Engineer: The target is a bacterial SAM-dependent methyltransferase.

Target sequence: METIKAALIAALHRRGIDGESLVPWFFPTIEDYSARLRRAGFVISYISLFPRPTPLPGDVSSWLETFAENFLGALPTAERPAFLKEVRETLRRKLCDANGNWTADYVRLRFAAQKPLA

Starting minibinder: SIEDLAKKFPGVRVEVDGDEIDLFEYRDGKKSPKPFARIRRIRDSDGNLIVTASLDRNHPALLYISKLLQ

All structures and binding effects discussed here are computed predictions, not measurements.

In the first round, how does H59F in the binder alter binding?

Analyst: It erodes predicted binding, so the starting design remains the parent. The loop histidine only grazes target F27 and F67, while phenylalanine rests against P24, W25 and F26. However, binder S54 and N58 lose hydrogen bonds to target R108 and V107, and binder P60 leaves target F67. Seating the new ring may disturb its neighbours.

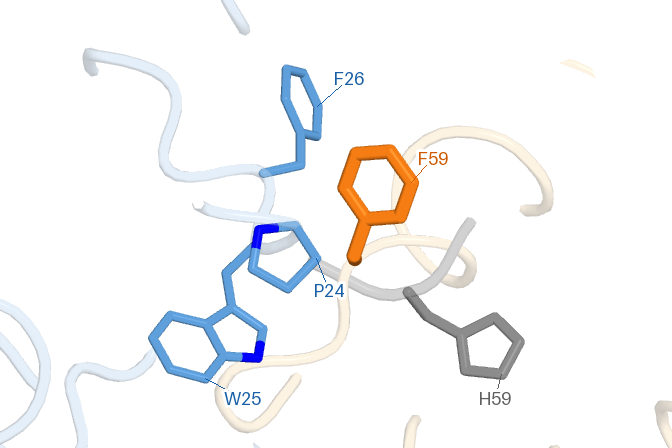
H59F near target P24, W25 and F26, with the old binder laid onto the new pose, the old side chain gray, the new one orange and target residues blue. Each close-up shows one of several predicted models, with close polar atoms joined by dashes; a bond that most other predictions lack is treated as absent in the text.

Engineer: What happens to affinity with L55M?

Analyst: Predicted affinity holds steady, and the parent stays. In the binder's fourth strand, either residue packs against target L109 and pairs with its backbone. Methionine seems an adequate substitute, being hydrophobic and similar in size.

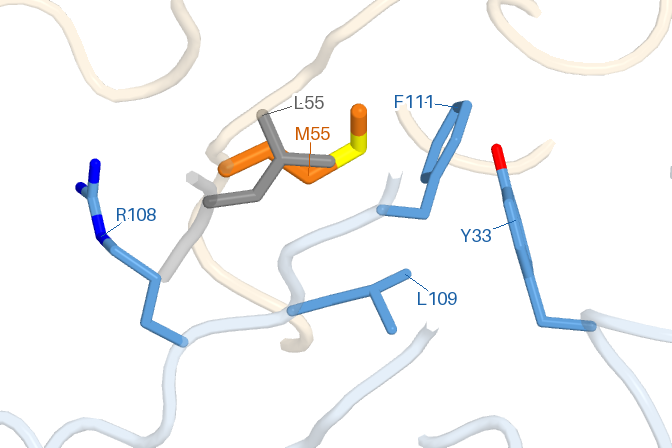
L55M beside target Y33, R108, L109 and F111.

Engineer: Does E25D leave binding intact?

Analyst: Yes, essentially untouched in the prediction, and the change is not kept. This second-strand glutamate just brushes target F67 and Y106, and the shorter aspartate brushes only F67. There is probably little to lose.

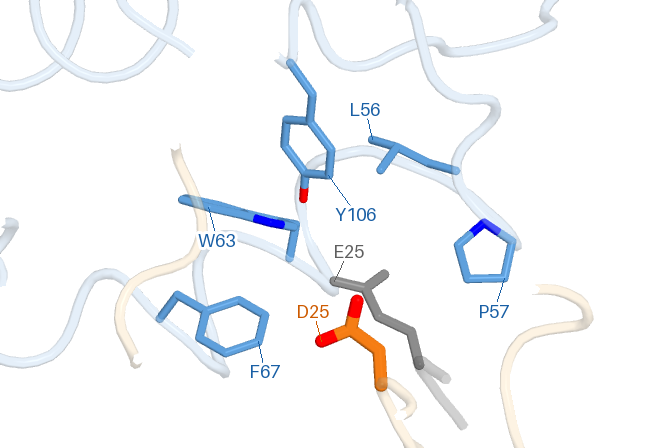
E25D with target L56, P57, W63, F67 and Y106.

Engineer: How would you characterise the effect of D56Q?

Analyst: Favourable: modelled binding improves, and this becomes the parent. Both fourth-strand residues lie against target Y106, but glutamine is longer and uncharged, which may suit an aromatic neighbour better. Binder I50, S54 and L55 also gain contacts with target Q114, R108 and Y33, respectively, while some others lapse, so the benefit need not be purely local.

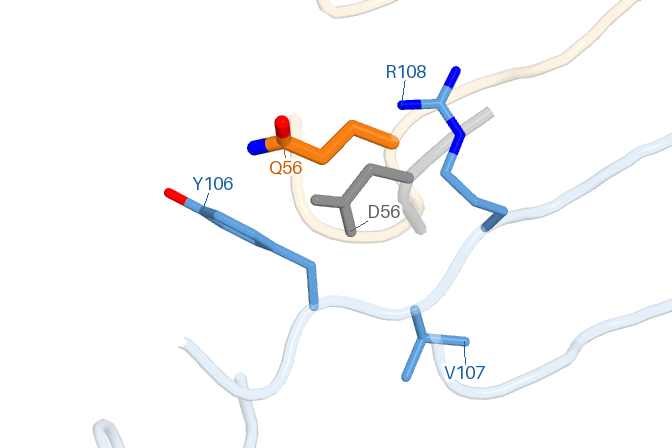
D56Q beside target Y106, V107 and R108.

Engineer: Could L55Y give the binder a tighter hold?

Analyst: No, a looser hold is predicted, so leucine stays. Tyrosine keeps the backbone pairing with target L109 and adds a hydrogen bond to target Y33. But binder F36 and S54 lose their backbone hydrogen bonds to target R108, and binder Q56 comes off target Y106. The bulky, rigid ring may shift the strand in a way flexible methionine does not.

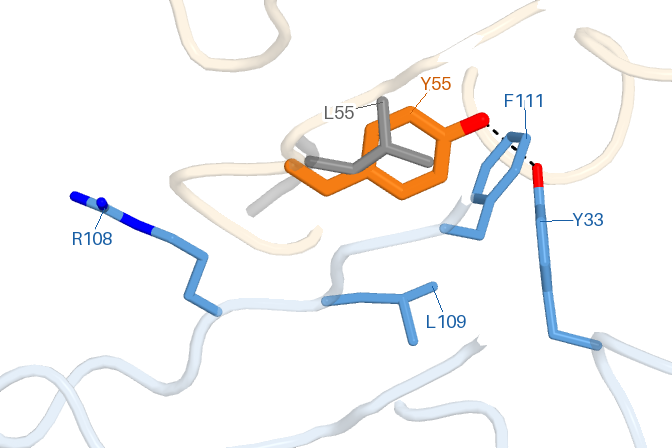
L55Y among target Y33, R108, L109 and F111.

Engineer: Briefly, what does R57T do to binding?

Analyst: It leaves predicted binding as is, and the parent stands. The loop arginine forms a salt bridge with target E2 and hydrogen bonds to the backbone of target F27 and P28. Threonine gives these up, but keeps the backbone pairing with target V107, adds a hydrogen bond there and nestles against P28, R108 and L109. Those contacts may compensate.

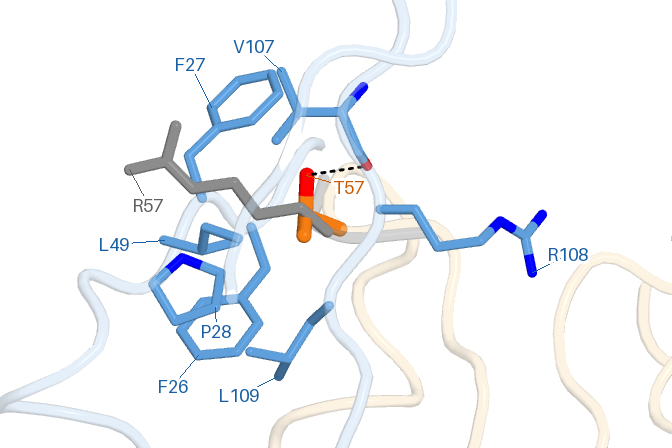
R57T with target F27, P28, V107, R108 and L109.

Engineer: Where does affinity go with N48Y?

Analyst: Computed affinity falls, and the change is dropped. Asparagine, on the fourth strand, hardly reaches target K115, P116 and L117, whereas tyrosine leans on K115 and P116. Binder I50 loses target Q114 and binder S66 loses target R36, but other contacts form, so the cause is unclear.

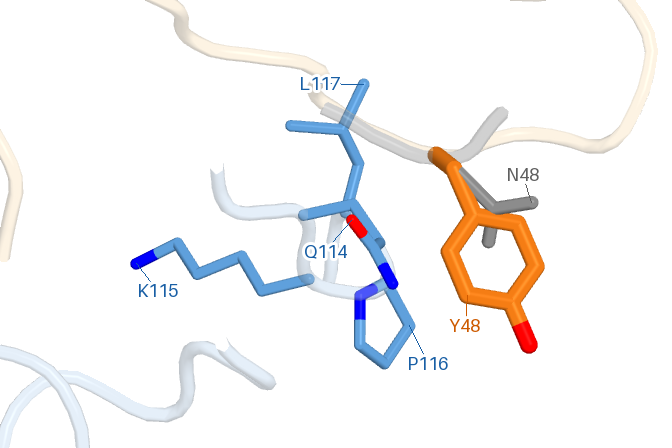
N48Y beside target Q114, K115, P116 and L117.

Engineer: Is binding preserved with L49D in the binder?

Analyst: No, predicted binding is impaired, and leucine remains. This fourth-strand position still pairs with the backbone of target K115, but its side chain trades target F42 for K115. A nearby lysine apparently cannot repay the loss of hydrophobic contact with the aromatic ring.

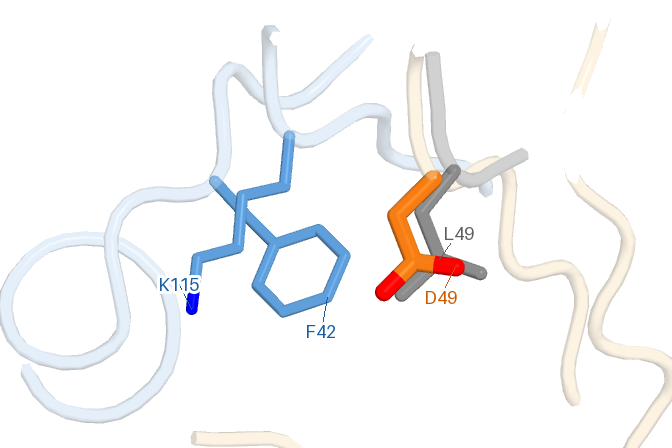
Binder change L49D near target F42 and K115.

Engineer: What is the effect of F36Y?

Analyst: Strongly unfavourable: modelled binding suffers badly, so the parent is retained. Either third-strand residue hydrogen-bonds through its backbone to target R108. Elsewhere, binder L55 gains packing with target L109 and binder S66 loses it with target R36. These small shifts do not explain why an added hydroxyl costs so much.

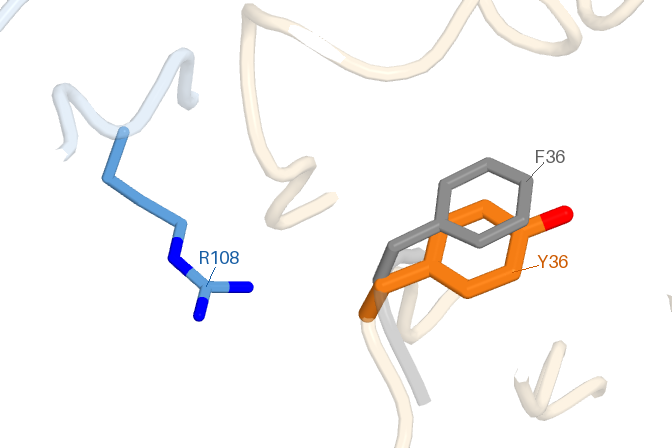
F36Y next to target R108.

Engineer: Might N58G tighten the hold?

Analyst: Yes, a tighter hold is predicted, and N58G joins D56Q in the parent. The loop asparagine lies against target M1, W25 and F27. Glycine sheds that packing but keeps the backbone hydrogen bond with target F26. Binder P35 gains a backbone hydrogen bond to target R108, and binder S66 engages target Y33. Glycine allows backbone angles that other residues disfavour, which may let the loop and following helix settle better.

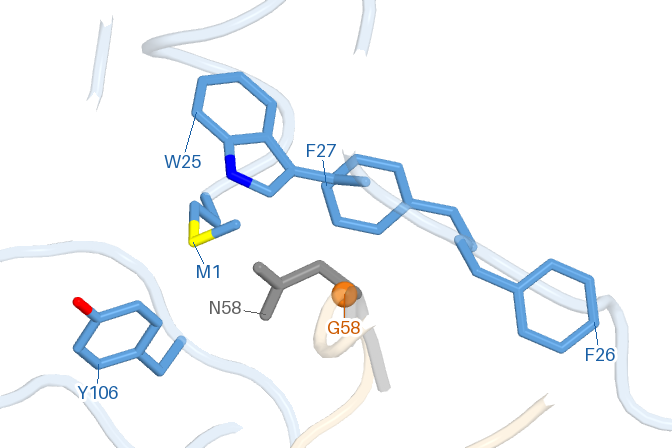
N58G with target M1, W25, F26, F27 and Y106.

Engineer: How does D46Y affect binding?

Analyst: Predicted binding stays as it is, and so does the parent. Both residues merely skim target L117 from a binder loop, so the ring seems to find nothing to pack against.

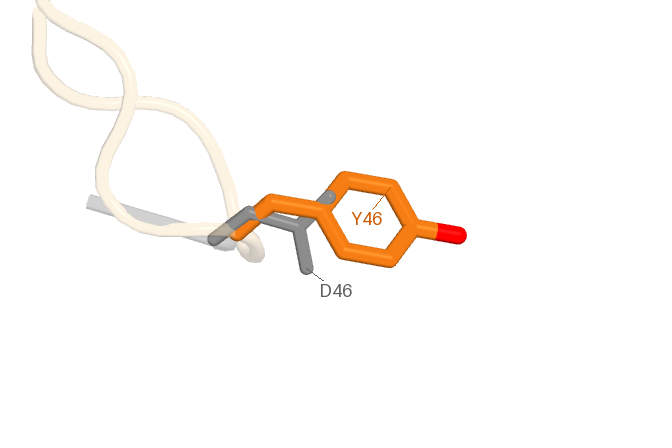
D46Y, with no target residue near enough to draw.

Engineer: What happens to affinity when S54E is introduced?

Analyst: It holds steady in the prediction, so serine stays. From the fourth strand, serine hydrogen-bonds to target R110 and, through its backbone, to R108. Glutamate forms salt bridges with both arginines, while binder F36 loses its bond to target R108. The lost hydrogen bonds and the cost of stripping water from charges may cancel the gain.

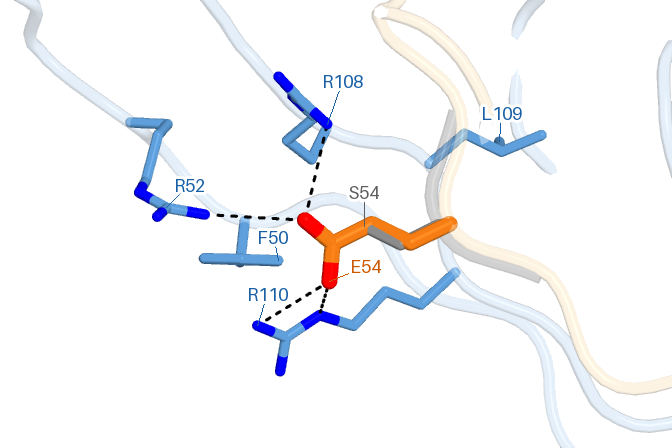
S54E near target F50, R52, R108, L109 and R110.

Engineer: Does R57P leave binding intact?

Analyst: No, it impairs modelled binding and is set aside. Proline loses arginine's polar contacts with target E2, F27 and P28, along with the backbone pairing to V107. Binder P35, F36 and S54 also lose backbone bonds to target R108. Since threonine keeps the V107 pairing and is tolerated, the likely problem is proline's constrained backbone, which has no amide hydrogen to donate.

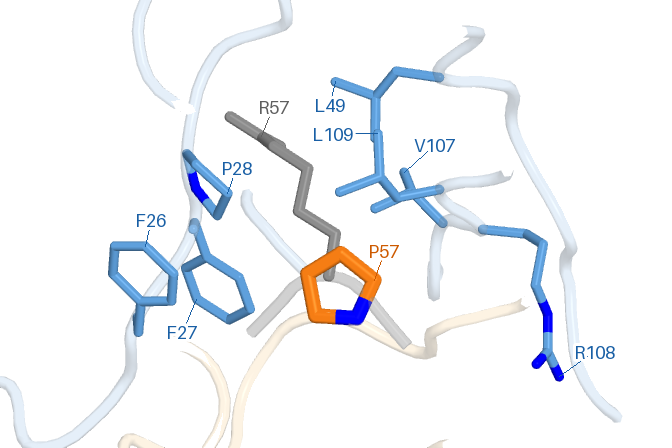
R57P among target F27, P28, V107, R108 and L109.

Engineer: Characterise the effect of V51K.

Analyst: Unfavourable: predicted binding suffers, and valine is kept. On the fourth strand, valine covers target F42 and F111. Lysine retains F42 and the backbone pairing with target A113 but loses F111, and binder L49 lets go of target F42 and K115. A long, charged side chain probably suits this hydrophobic patch poorly.

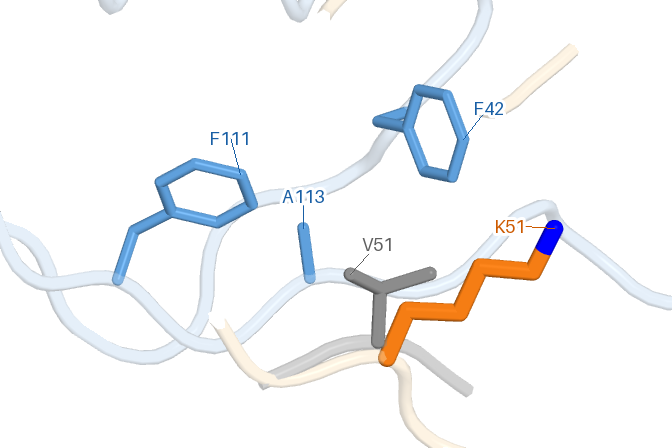
V51K beside target F42, F111 and A113.

Engineer: Could L62H strengthen the grip?

Analyst: No, a far looser grip is predicted, and the parent stands. From the second helix, both residues touch target F26, but the backbone hydrogen bonds from binder positions 62 and 66 to target Y33 disappear. So do binder L55's packing with target F111 and binder R27's salt bridge to target E69. Polar histidine may unsettle the helix on this aromatic surface.

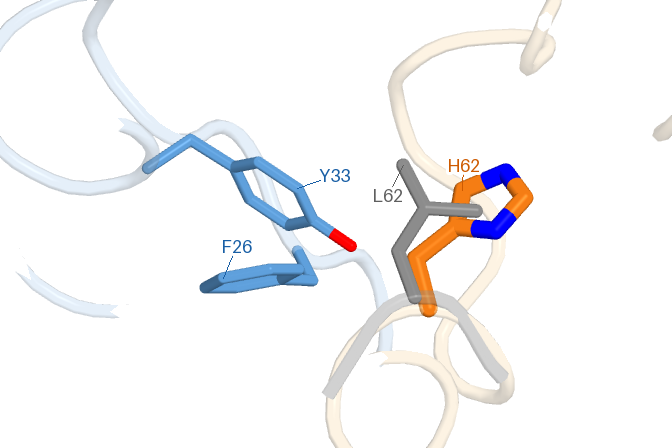
L62H with target F26 and Y33.

Engineer: What does D46E do?

Analyst: It leaves computed binding as is and is not adopted. The longer acid still only skims target L117. Together with the tyrosine result, this suggests that the loop side chain contributes little.

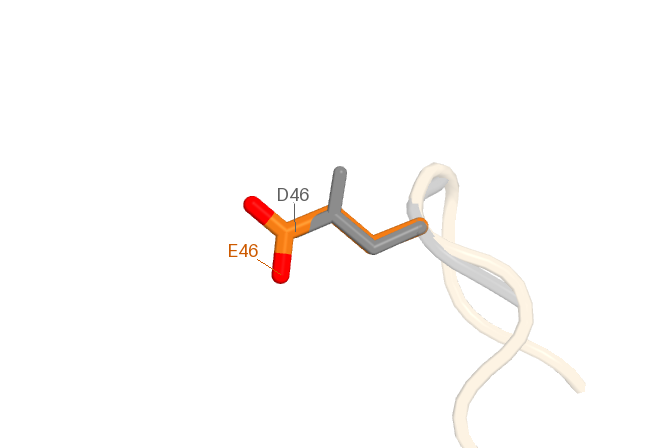
D46E, with no target residue within drawing range.

Engineer: How does affinity respond to L49M in the binder?

Analyst: Expected affinity is level, so the parent carries on. Methionine preserves both the packing against target F42 and the backbone pairing with K115. Aspartate loses F42 and fares worse, which points to a need for a hydrophobic side chain here.

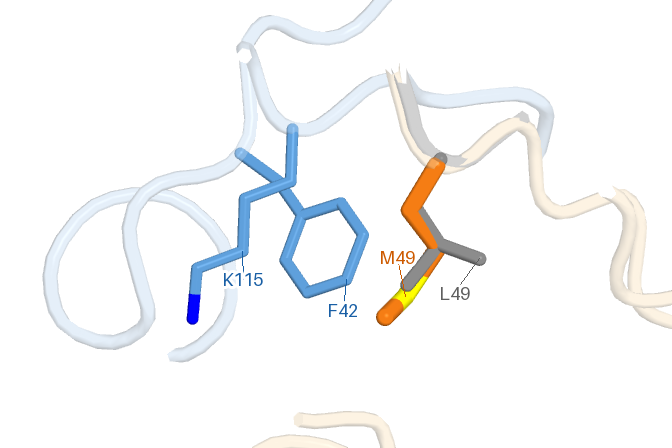
Binder change L49M near target F42 and K115.

Engineer: Is binding preserved with R27F?

Analyst: Yes, it is predicted to be essentially untouched, and arginine stays. The loop arginine touches target T66 and forms a salt bridge with E69. Phenylalanine instead spreads over target P57, S62, W63, T66 and F67, while binder S54 loses target R110 and binder L55 loses target F111. The wider packing may only balance those losses.

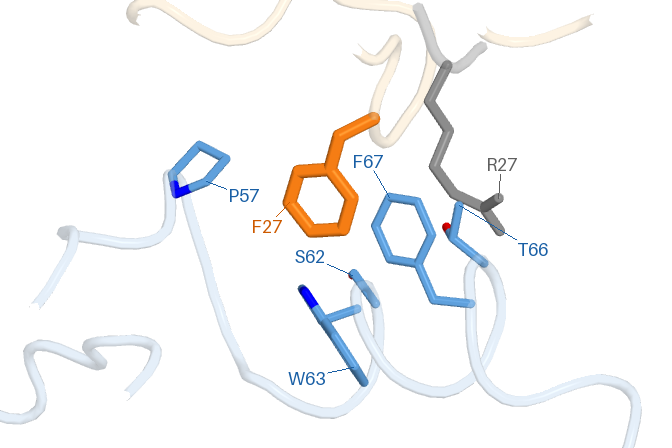
R27F near target P57, S62, W63, T66 and F67, with the old binder laid onto the new pose.

Engineer: How would you describe the effect of S54L?

Analyst: Neutral: modelled binding is unaltered, and the change is not carried forward. Leucine replaces serine's hydrogen bonds with packing against target F50, R108 and R110, while binder P35 and F36 lose their backbone bonds to target R108. As with glutamate, one set of interactions seems to substitute for another.

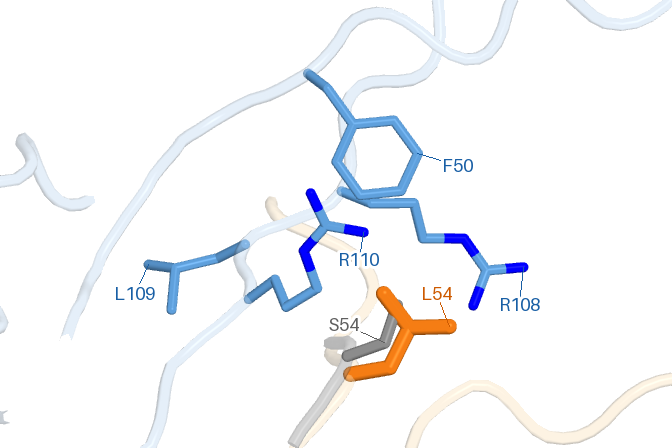
S54L beside target F50, R108, L109 and R110.

Engineer: Which design comes out best overall?

Analyst: The one carrying D56Q+N58G. It is predicted to bind far better than the start, and its interface is modelled with confidence.

Final sequence: SIEDLAKKFPGVRVEVDGDEIDLFEYRDGKKSPKPFARIRRIRDSDGNLIVTASLQRGHPALLYISKLLQ

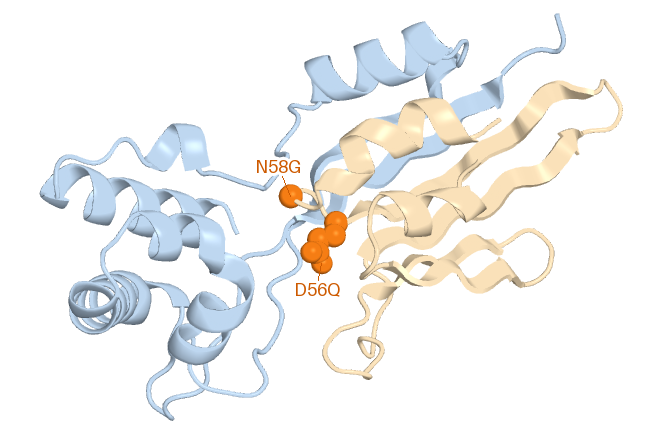
The whole final complex, with the target pale blue, the binder pale orange and the changes D56Q+N58G marked by orange spheres.

Engineer: What does this target want from a binder?

Analyst: The predictions favour a binder strand that pairs with the target's strand from V107 to K115. Binder L49, V51, A53, L55 and R57 bond backbone to backbone with target K115, A113, F111, L109 and V107, respectively. Moderately sized hydrophobic side chains suit this stretch, facing target F42, F111 and Y33: leucine or methionine at binder positions 49 and 55, and valine at 51.

Where the strand turns into a loop, they favour glutamine at 56 against target Y106, a residue at 57 that preserves the backbone pairing, and glycine at 58. Leucine is preferred at 62 against target F26, as is phenylalanine at 36, though the reason for the latter is unclear. Binder positions 25, 27, 46 and 54 accept the alternatives tried, and new salt bridges or broader packing there bring no predicted gain by themselves.

The predictions argue most strongly against histidine at 62 and tyrosine at 36. They also disfavour aspartate at 49 or lysine at 51 on the hydrophobic patch, proline at 57, and the aromatic replacements tried at 48, 55 and 59, whose new contacts come with losses elsewhere.